# Reading a nanobody interface on a YlxR family protein

One arginine stands out on this target, a YlxR family protein from Coriobacteriia. It follows a cysteine in a loop, and the starting nanobody gathers valine, phenylalanine and tryptophan side chains around it.

The target sequence: MSQQRKQPIRTCIACRSTSDKRKLLRIVKGTDGHIDCDATGKCAGRGAYLCPVTACFEMARKRRLLDRALKTSLNNDDYQRLQDQFKALIESEVPGLGTVN

The starting nanobody: QVQLVESGGGLVQPGGSLRLSCAASGFTTPPDVMAWFRQAPGKEREGVSWLEIPDGITTYVDSVKDRFTISRHNANNTVYLQMNMLKPEDTAIYYCAAWIELDDDDDVLFEDYWGQGTQVTVSS

In silico complex, binder last:
């Protein structure tokens, strides 16, 4: 007998892709209210997920999707910092690059 | 019991048009987003167009921008995809999908719902 209850999923807040096993990049609003990319996936706080591609981050920035998902206001400095962190993490995940500690 | 049922697919010549419909039923909580995805043979399923239900904001991938239009009928909860100037590259199974954001203390999570898909073939 199949269950009727739906299993919650992580999905990219920009493109809603669920078609592969690709790891999503977590962006977290910490308990101190600070917003950062979370490479470990273990930072406490409210997290939202994006595909590890610049196109999805840019959609999130243009549409302010992180403000809605994290239930907070991000200013331009926040988005710039996140963009830099996001770009650095994507580059470290690319084949041929080392892992960032 | 949430159901998404697509219709309107078929065979069409290049330059032609098709209108896909997605009849949605069984939602007790309105979805946050409804979308059309497509999957061509041998390729990953990709998003095509998104409709944010509360605000009515639409988004398209570049390859279909100005050719495809997503819309909905509020009374019936039916979502449409008008596809104009169709190209062979648009050949795919088209899926209707919906997401309900869960209001949780932790990470943003979703319930996703998918239709069975409708075939669109653009060929001579």

Nothing here is measured: the structures and the effects on binding all come from prediction. Numbering runs sequentially along each chain and follows no antibody scheme.

The arginine is the target's Arg16, part of a site rich in positive charge. The nanobody reaches it mainly through two of its binding loops, CDR2 and an acidic CDR3. Each step makes swaps in the nanobody and compares the variant with the parent sequence, the best design so far.

## Where CDR2 and CDR3 meet the target

Step 1 is Trp50Arg + Leu109Phe. In CDR2, Trp50 rests against the target's Cys15 and hydrogen-bonds to its backbone, while Leu109 in CDR3 lies on the target's Pro8 and Arg10. The variant's predicted binding falls far below the parent's. No reliable bound arrangement emerges. Added positive charge near the target's Arg16 could be responsible, as could extra bulk at 109.

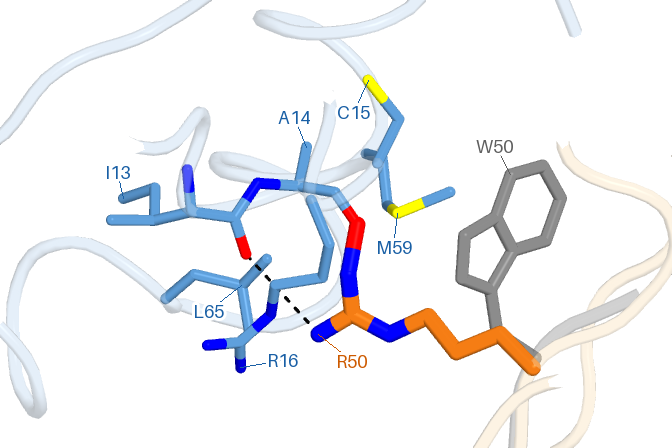
Trp50Arg near Cys15, Arg16 and Met59, with the old side chain gray, the new one orange and target residues blue. The close-ups each come from a single predicted structure, whose polar contacts are dashed; only those that persist from model to model count as bonds in the text.

Step 2 is Asp107Leu. This CDR3 aspartate forms a salt bridge with the target's Arg26, and both touches and hydrogen-bonds to the target's Tyr49 and Gly47 backbone. With leucine, the binder is expected to bind far less avidly. The complex can no longer be placed with confidence. Leucine is similar in size but has no charge or hydrogen-bonding group, so the carboxylate is probably what matters.

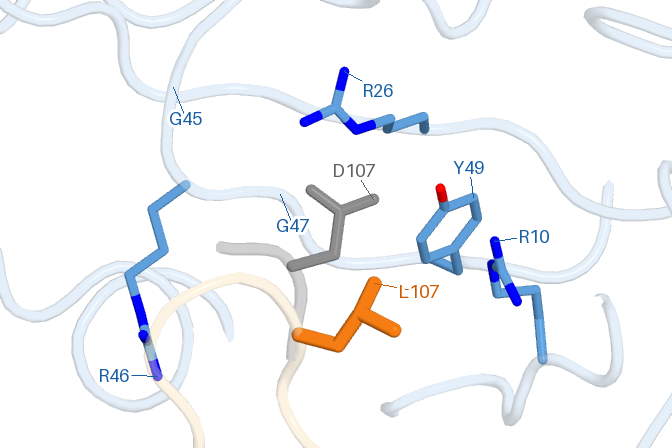
Asp107Leu among the target's Arg10, Arg26, Gly47 and Tyr49.

Step 3, Trp50Phe + Leu109Tyr, again replaces the residues that meet the target's Cys15, Pro8 and Arg10. The pair is predicted to weaken binding greatly, and the binding geometry is uncertain. Phenylalanine lacks tryptophan's hydrogen-bond donor, and tyrosine may crowd position 109, but the two effects cannot be separated.

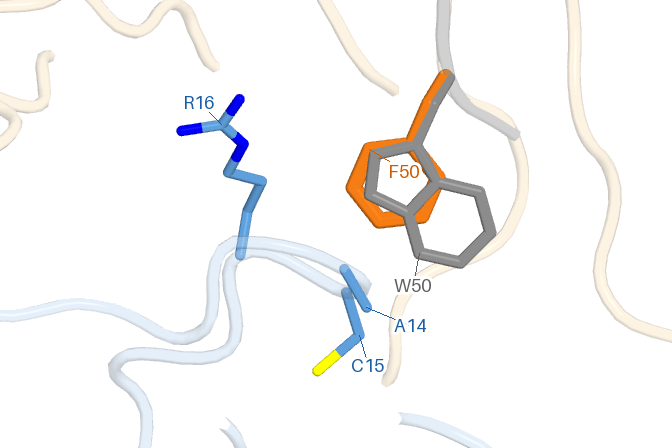
Trp50Phe, laid onto the earlier design's pose, beside the target's Ala14, Cys15 and Arg16.

Step 4 is Asp106Glu + Asp107Met. The backbone of Asp106 hydrogen-bonds to the target's Arg46, next to the polar network of Asp107. This variant's modelled binding badly underperforms the parent's, with no dependable placement on the target. Losing the carboxylate at 107 may be explanation enough, so we learn little about Glu106.

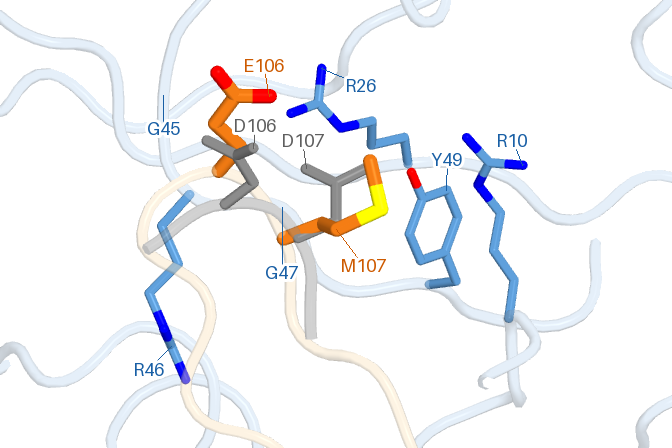
Asp106Glu + Asp107Met near the target's Arg26, Arg46, Gly47 and Tyr49.

Step 5 is Ile57Val + Leu109Ile. Ile57 in CDR2 leans on the target's Arg63, and Leu109 covers its Pro8 and Arg10. With these swaps, the binder is predicted to hold the target much less avidly. Val57 still reaches Arg63, but Ile109 only grazes Pro8 and Ile9, and the binder's Phe110 loses its backbone hydrogen bond to the target's Ile9. Isoleucine branches closer to the main chain than leucine, which may disturb this backbone pairing.

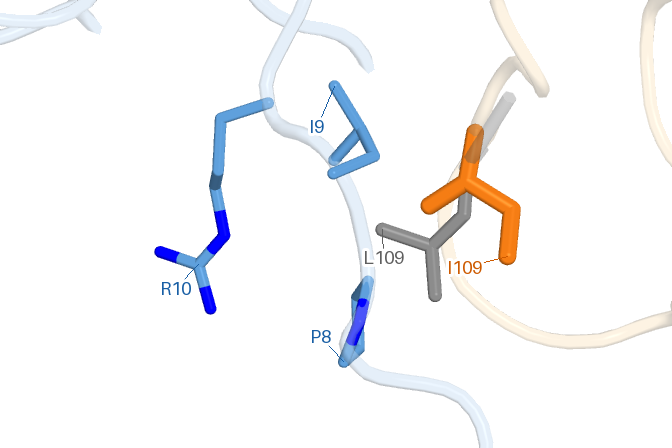
Leu109Ile beside the target's Pro8, Ile9 and Arg10.

## Along the CDR3 loop

Step 6 is Trp99Val + Asp106Gln. Trp99 lies against the target's Arg16, and Asp106 bonds through its backbone to the target's Arg46. In the computational screen, the pair weakens binding sharply. Val99 keeps contact with Arg16, Gln106 merely brushes Gly45 to Gly47, and the binder's Asp104 also loses its bond to Arg46. Both the lost aromatic face and the lost negative charge are plausible costs among these arginines.

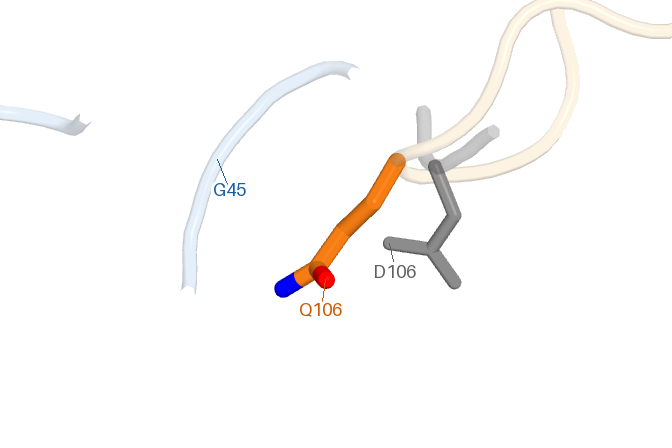
Asp106Gln beside the target's Gly45.

Step 7 is Val108Ile + Leu109Val. Val108 pairs its backbone with the target's Gly47 and touches Ala48 and Ala69, while Leu109 spans the target's Pro8 and Arg10. The variant's computed binding trails the parent's by a wide margin. Ile108 preserves the valine's contacts, but Val109 reaches only Pro8, and the binder's Glu52 loses its salt bridge to the target's Arg63. Suspicion falls on the shorter residue at 109, though it is not tested alone.

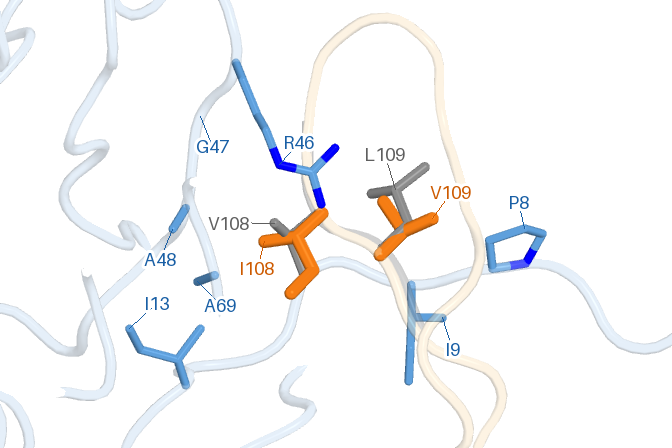
Val108Ile + Leu109Val among the target's Pro8, Ile9, Gly47, Ala48 and Ala69.

Step 8, Leu102Tyr, replaces a leucine that sits on the target's Pro8. With tyrosine, the binder is expected to bind less avidly. The ring finds no lasting contact, and the binder's Asp104 and Asp107 lose hydrogen bonds to the target's Arg46 and Gly47, respectively. A large side chain here may shift the loop.

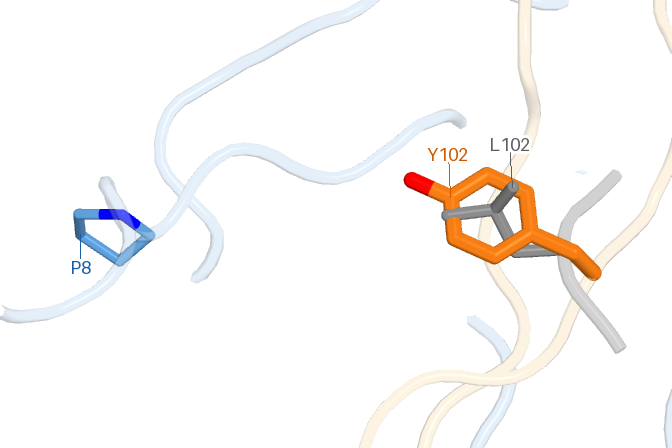
Leu102Tyr near the target's Pro8.

Step 9 is Asp107Ile + Asp112Asn. Asp107 engages the target's Arg26, Gly47 and Tyr49. Asp112 holds the target's Lys6 by a salt bridge and a backbone hydrogen bond, and touches Ile9. The pair is predicted to weaken binding severely, leaving no trustworthy complex. This fits the other hydrophobic swaps at 107, and the share of Asn112 is unknown.

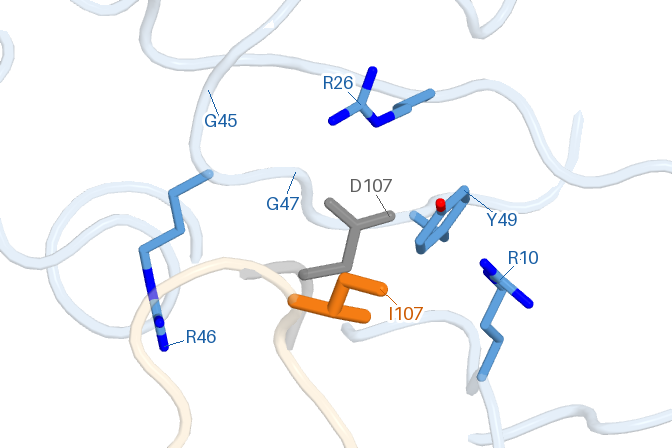
Asp107Ile facing the target's Arg10, Arg26, Gly47 and Tyr49.

Step 10, Asp104Glu, lengthens a residue whose backbone hydrogen-bonds to the target's Arg46. The variant's predicted binding underperforms the parent's. That bond survives, while the binder's Val108 gains contact with Arg46 and Asp107 no longer rests against the target's Gly47. These small shifts do not clearly explain the result.

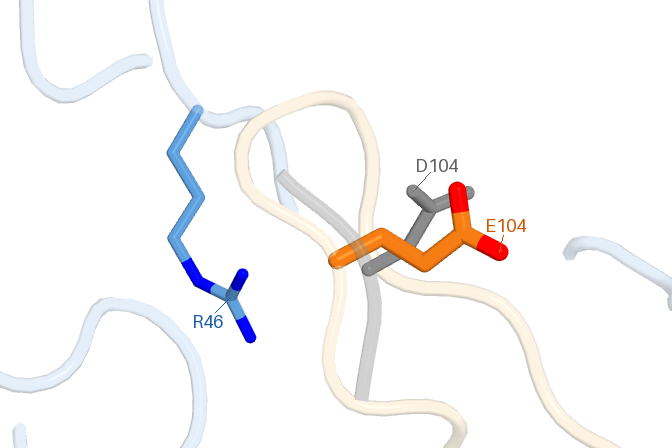
Asp104Glu beside the target's Arg46.

Step 11 is Asp106Pro, at the other aspartate whose backbone bonds to the target's Arg46. With proline, the modelled binder holds the target less avidly. Pro106 pairs with the backbone of the target's Gly47 instead, and the binder's Asp104 loses its Arg46 bond. Proline removes a negative charge and restricts the main chain, either of which could be costly here.

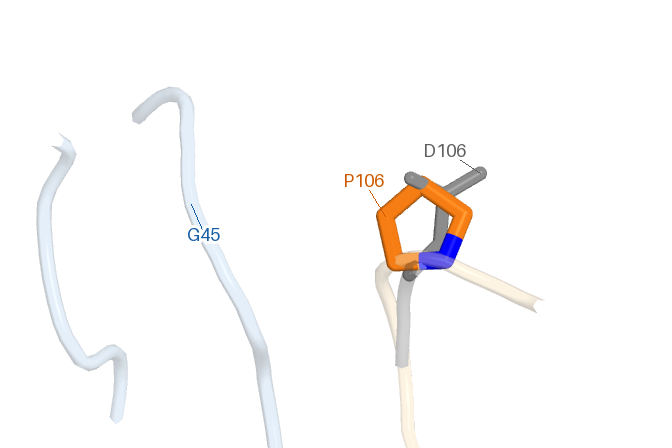
Asp106Pro near the target's Gly45.

## The hydrophobic contacts around the target's Ile13 and Arg16

Step 12 is Val33Ile + Trp50Tyr. Val33 in CDR1 touches the target's Arg16, and Trp50 both covers and hydrogen-bonds to its Cys15. The pair is predicted to leave binding essentially unchanged. Ile33 makes only glancing contact, but Tyr50 keeps the bond to the Cys15 backbone and lies against both Cys15 and Arg16. Tyrosine, like tryptophan, combines a ring with a hydrogen-bond donor, which may be what position 50 needs.

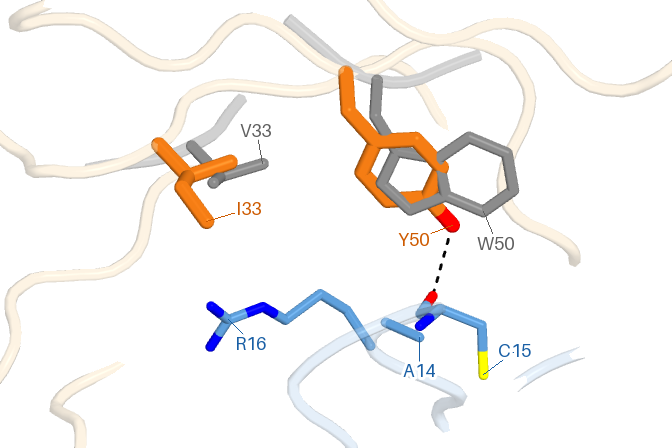
Val33Ile + Trp50Tyr beside the target's Ala14, Cys15 and Arg16.

Step 13 is Val108Leu + Asp112Ala. Val108 meets the target's Gly47, Ala48 and Ala69, and Asp112 meets its Lys6 and Ile9. The variant's computed binding falls short of the parent's. Both backbone hydrogen bonds remain, but Leu108 loses Ala48, Ala112 loses Ile9 and the Lys6 salt bridge, and the binder's Phe110 leaves the target's Ile13. Looser packing is a likely cause, and either swap could contribute.

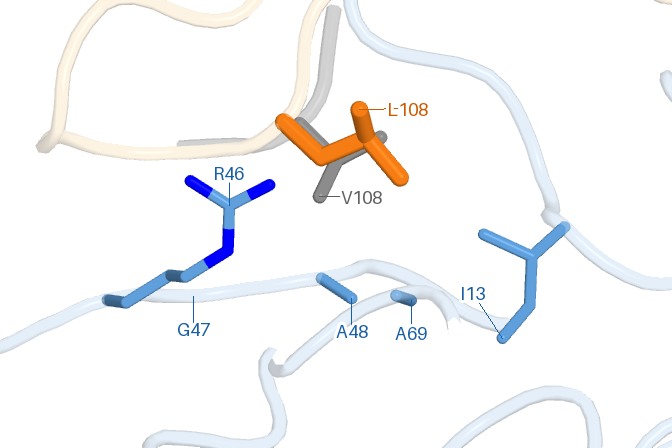
Val108Leu among the target's Ile13, Gly47, Ala48 and Ala69.

Step 14 is Phe110Asn. Phe110 pairs its backbone with the target's Ile9 and lies against Thr11, Ile13 and Arg16. With asparagine, the binder is expected to bind far less avidly, and no convincing complex forms. A small polar amide probably cannot replace a ring that covers the isoleucine and the long arm of the arginine.

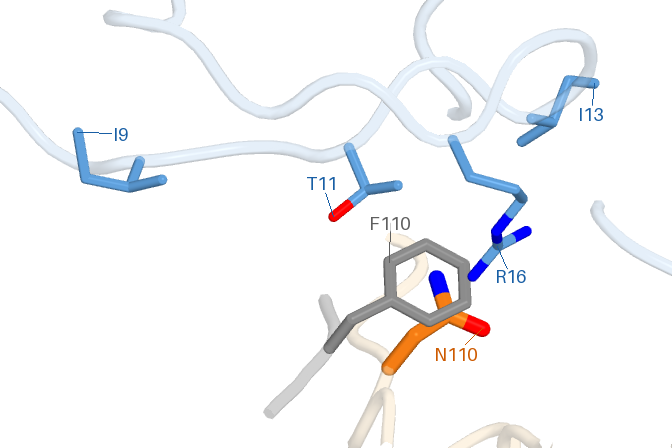
Phe110Asn among the target's Ile9, Thr11, Ile13 and Arg16.

## The flanks of the site and the loop between them

Step 15, Ile57Gly, removes the CDR2 side chain that leans on the target's Arg63. The swap is predicted to strengthen binding, and this variant becomes the parent sequence. Gly57 hardly reaches Arg63, while the binder's Trp50 gains contact with the target's Met59 and Tyr113 loses the target's Lys6. Removing the side chain altogether may let CDR2 settle better against the target's helix.

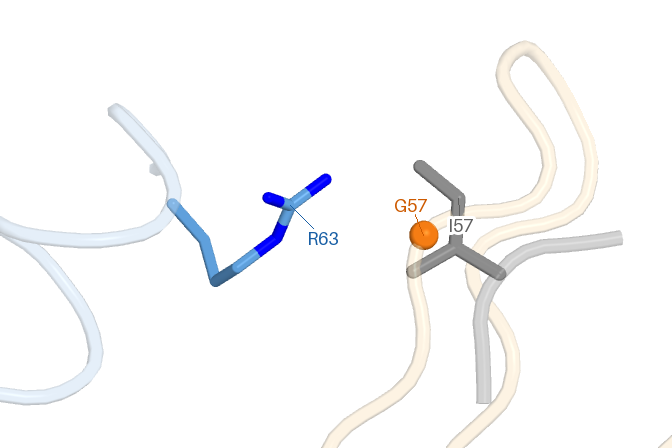
Ile57Gly beside the target's Arg63.

Step 16 is Glu111Tyr + Asp112Glu. Both residues, near the end of CDR3, contact the target's Lys6, with Asp112 supplying a salt bridge and a backbone hydrogen bond. The variant's predicted binding outperforms the parent's, so both swaps are carried forward. Tyr111 spreads across the target's Lys6, Gln7 and Pro8. Glu112 keeps the backbone bond and touches Ile9, but forms no salt bridge. Broader packing may outweigh that loss, although neither swap can claim the gain alone.

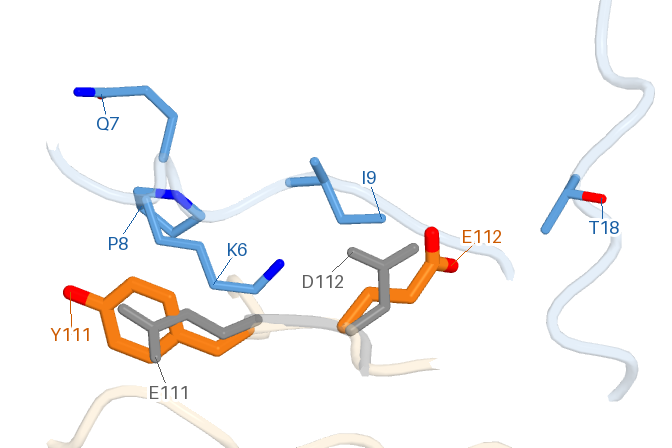
Glu111Tyr + Asp112Glu along the target's Lys6, Gln7, Pro8 and Ile9.

Step 17 is Asp107Thr + Leu109Ala. In the current parent, Asp107 forms salt bridges with the target's Arg10 and Arg26 and bonds to Gly47 and Tyr49, while Leu109 covers the target's Pro8 to Arg10. With both swaps, the binder is predicted to bind much less avidly. The new residues only skim the surface. Threonine is polar but uncharged, and alanine is probably too short to cover what leucine does.

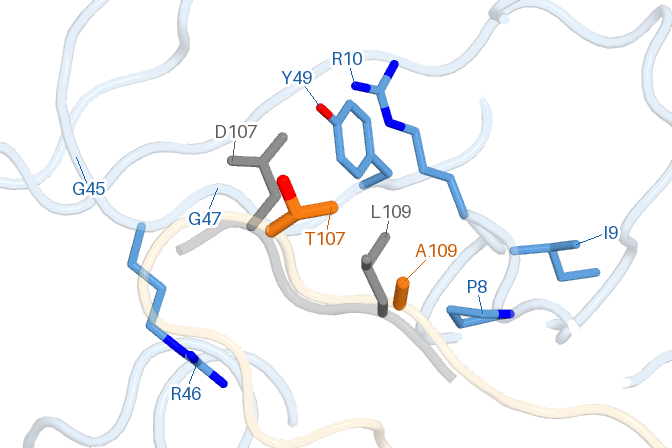
Asp107Thr + Leu109Ala near the target's Pro8, Ile9, Arg10, Gly47 and Tyr49.

Step 18 is Asp55Asn + Leu102Ala. Asp55 in CDR2 forms salt bridges with the target's Arg63 and Arg68, and Leu102 sits on its Pro8. The pair is predicted to strengthen binding, and both swaps are kept. Asn55 has little contact with either arginine, while Ala102 still reaches Pro8. The binder's Asp32 gains salt bridges to the target's Arg16 and Arg68, which may compensate. However, CDR3 loses hydrogen bonds and the binder's Lys65 approaches the target's like-charged Lys62, so the contacts explain the gain only partly.

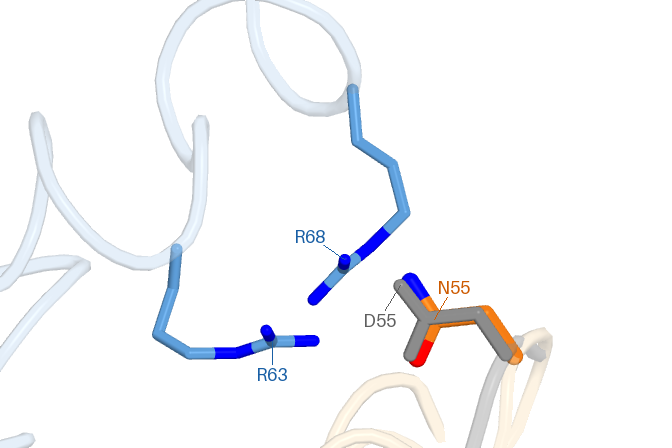
Asp55Asn beside the target's Arg63 and Arg68.

## The whole interface

The best design overall carries Asp55Asn + Ile57Gly + Leu102Ala + Glu111Tyr + Asp112Glu. It is predicted to bind far better than the starting nanobody, with a confidently modelled interface.

Its sequence: QVQLVESGGGLVQPGGSLRLSCAASGFTTPPDVMAWFRQAPGKEREGVSWLEIPNGGTTYVDSVKDRFTISRHNANNTVYLQMNMLKPEDTAIYYCAAWIEADDDDDVLFYEYWGQGTQVTVSS

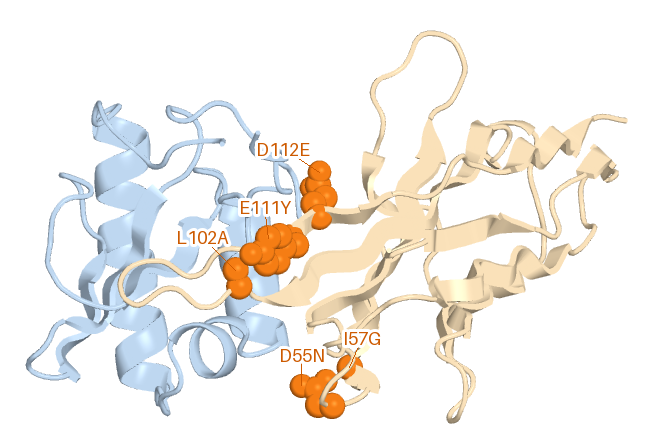
The final complex, with the target pale blue, the binder pale orange and side chains that differ from the start as orange spheres.

## What this target wants

The predictions favor a CDR3 anchored by binder positions 107 to 110. The evidence is most direct for Asp107, whose carboxylate meets the target's Arg10, Arg26 and Tyr49, and for Phe110, whose ring covers Thr11, Ile13 and Arg16. Between them, Val108 pairs with the target's Gly47 backbone and Leu109 covers Pro8 to Arg10. Every variant changed at 108 or 109 fares worse, though always with a second swap present.

Around this core, the predictions favor an aromatic hydrogen-bond donor at binder position 50, facing the target's Cys15, and aspartates at 104 and 106. The flanks offer room for change: glycine at 57, tyrosine at 111 together with glutamate at 112, and asparagine at 55 together with alanine at 102.

They argue against uncharged residues at 107, a small polar residue at 110, proline at 106 and a bulky ring at 102. Even on this positively charged site, the modelled value of an acid depends on where it sits: Asp107 appears essential, while the salt bridges at 55 and 112 can be given up in designs predicted to bind better.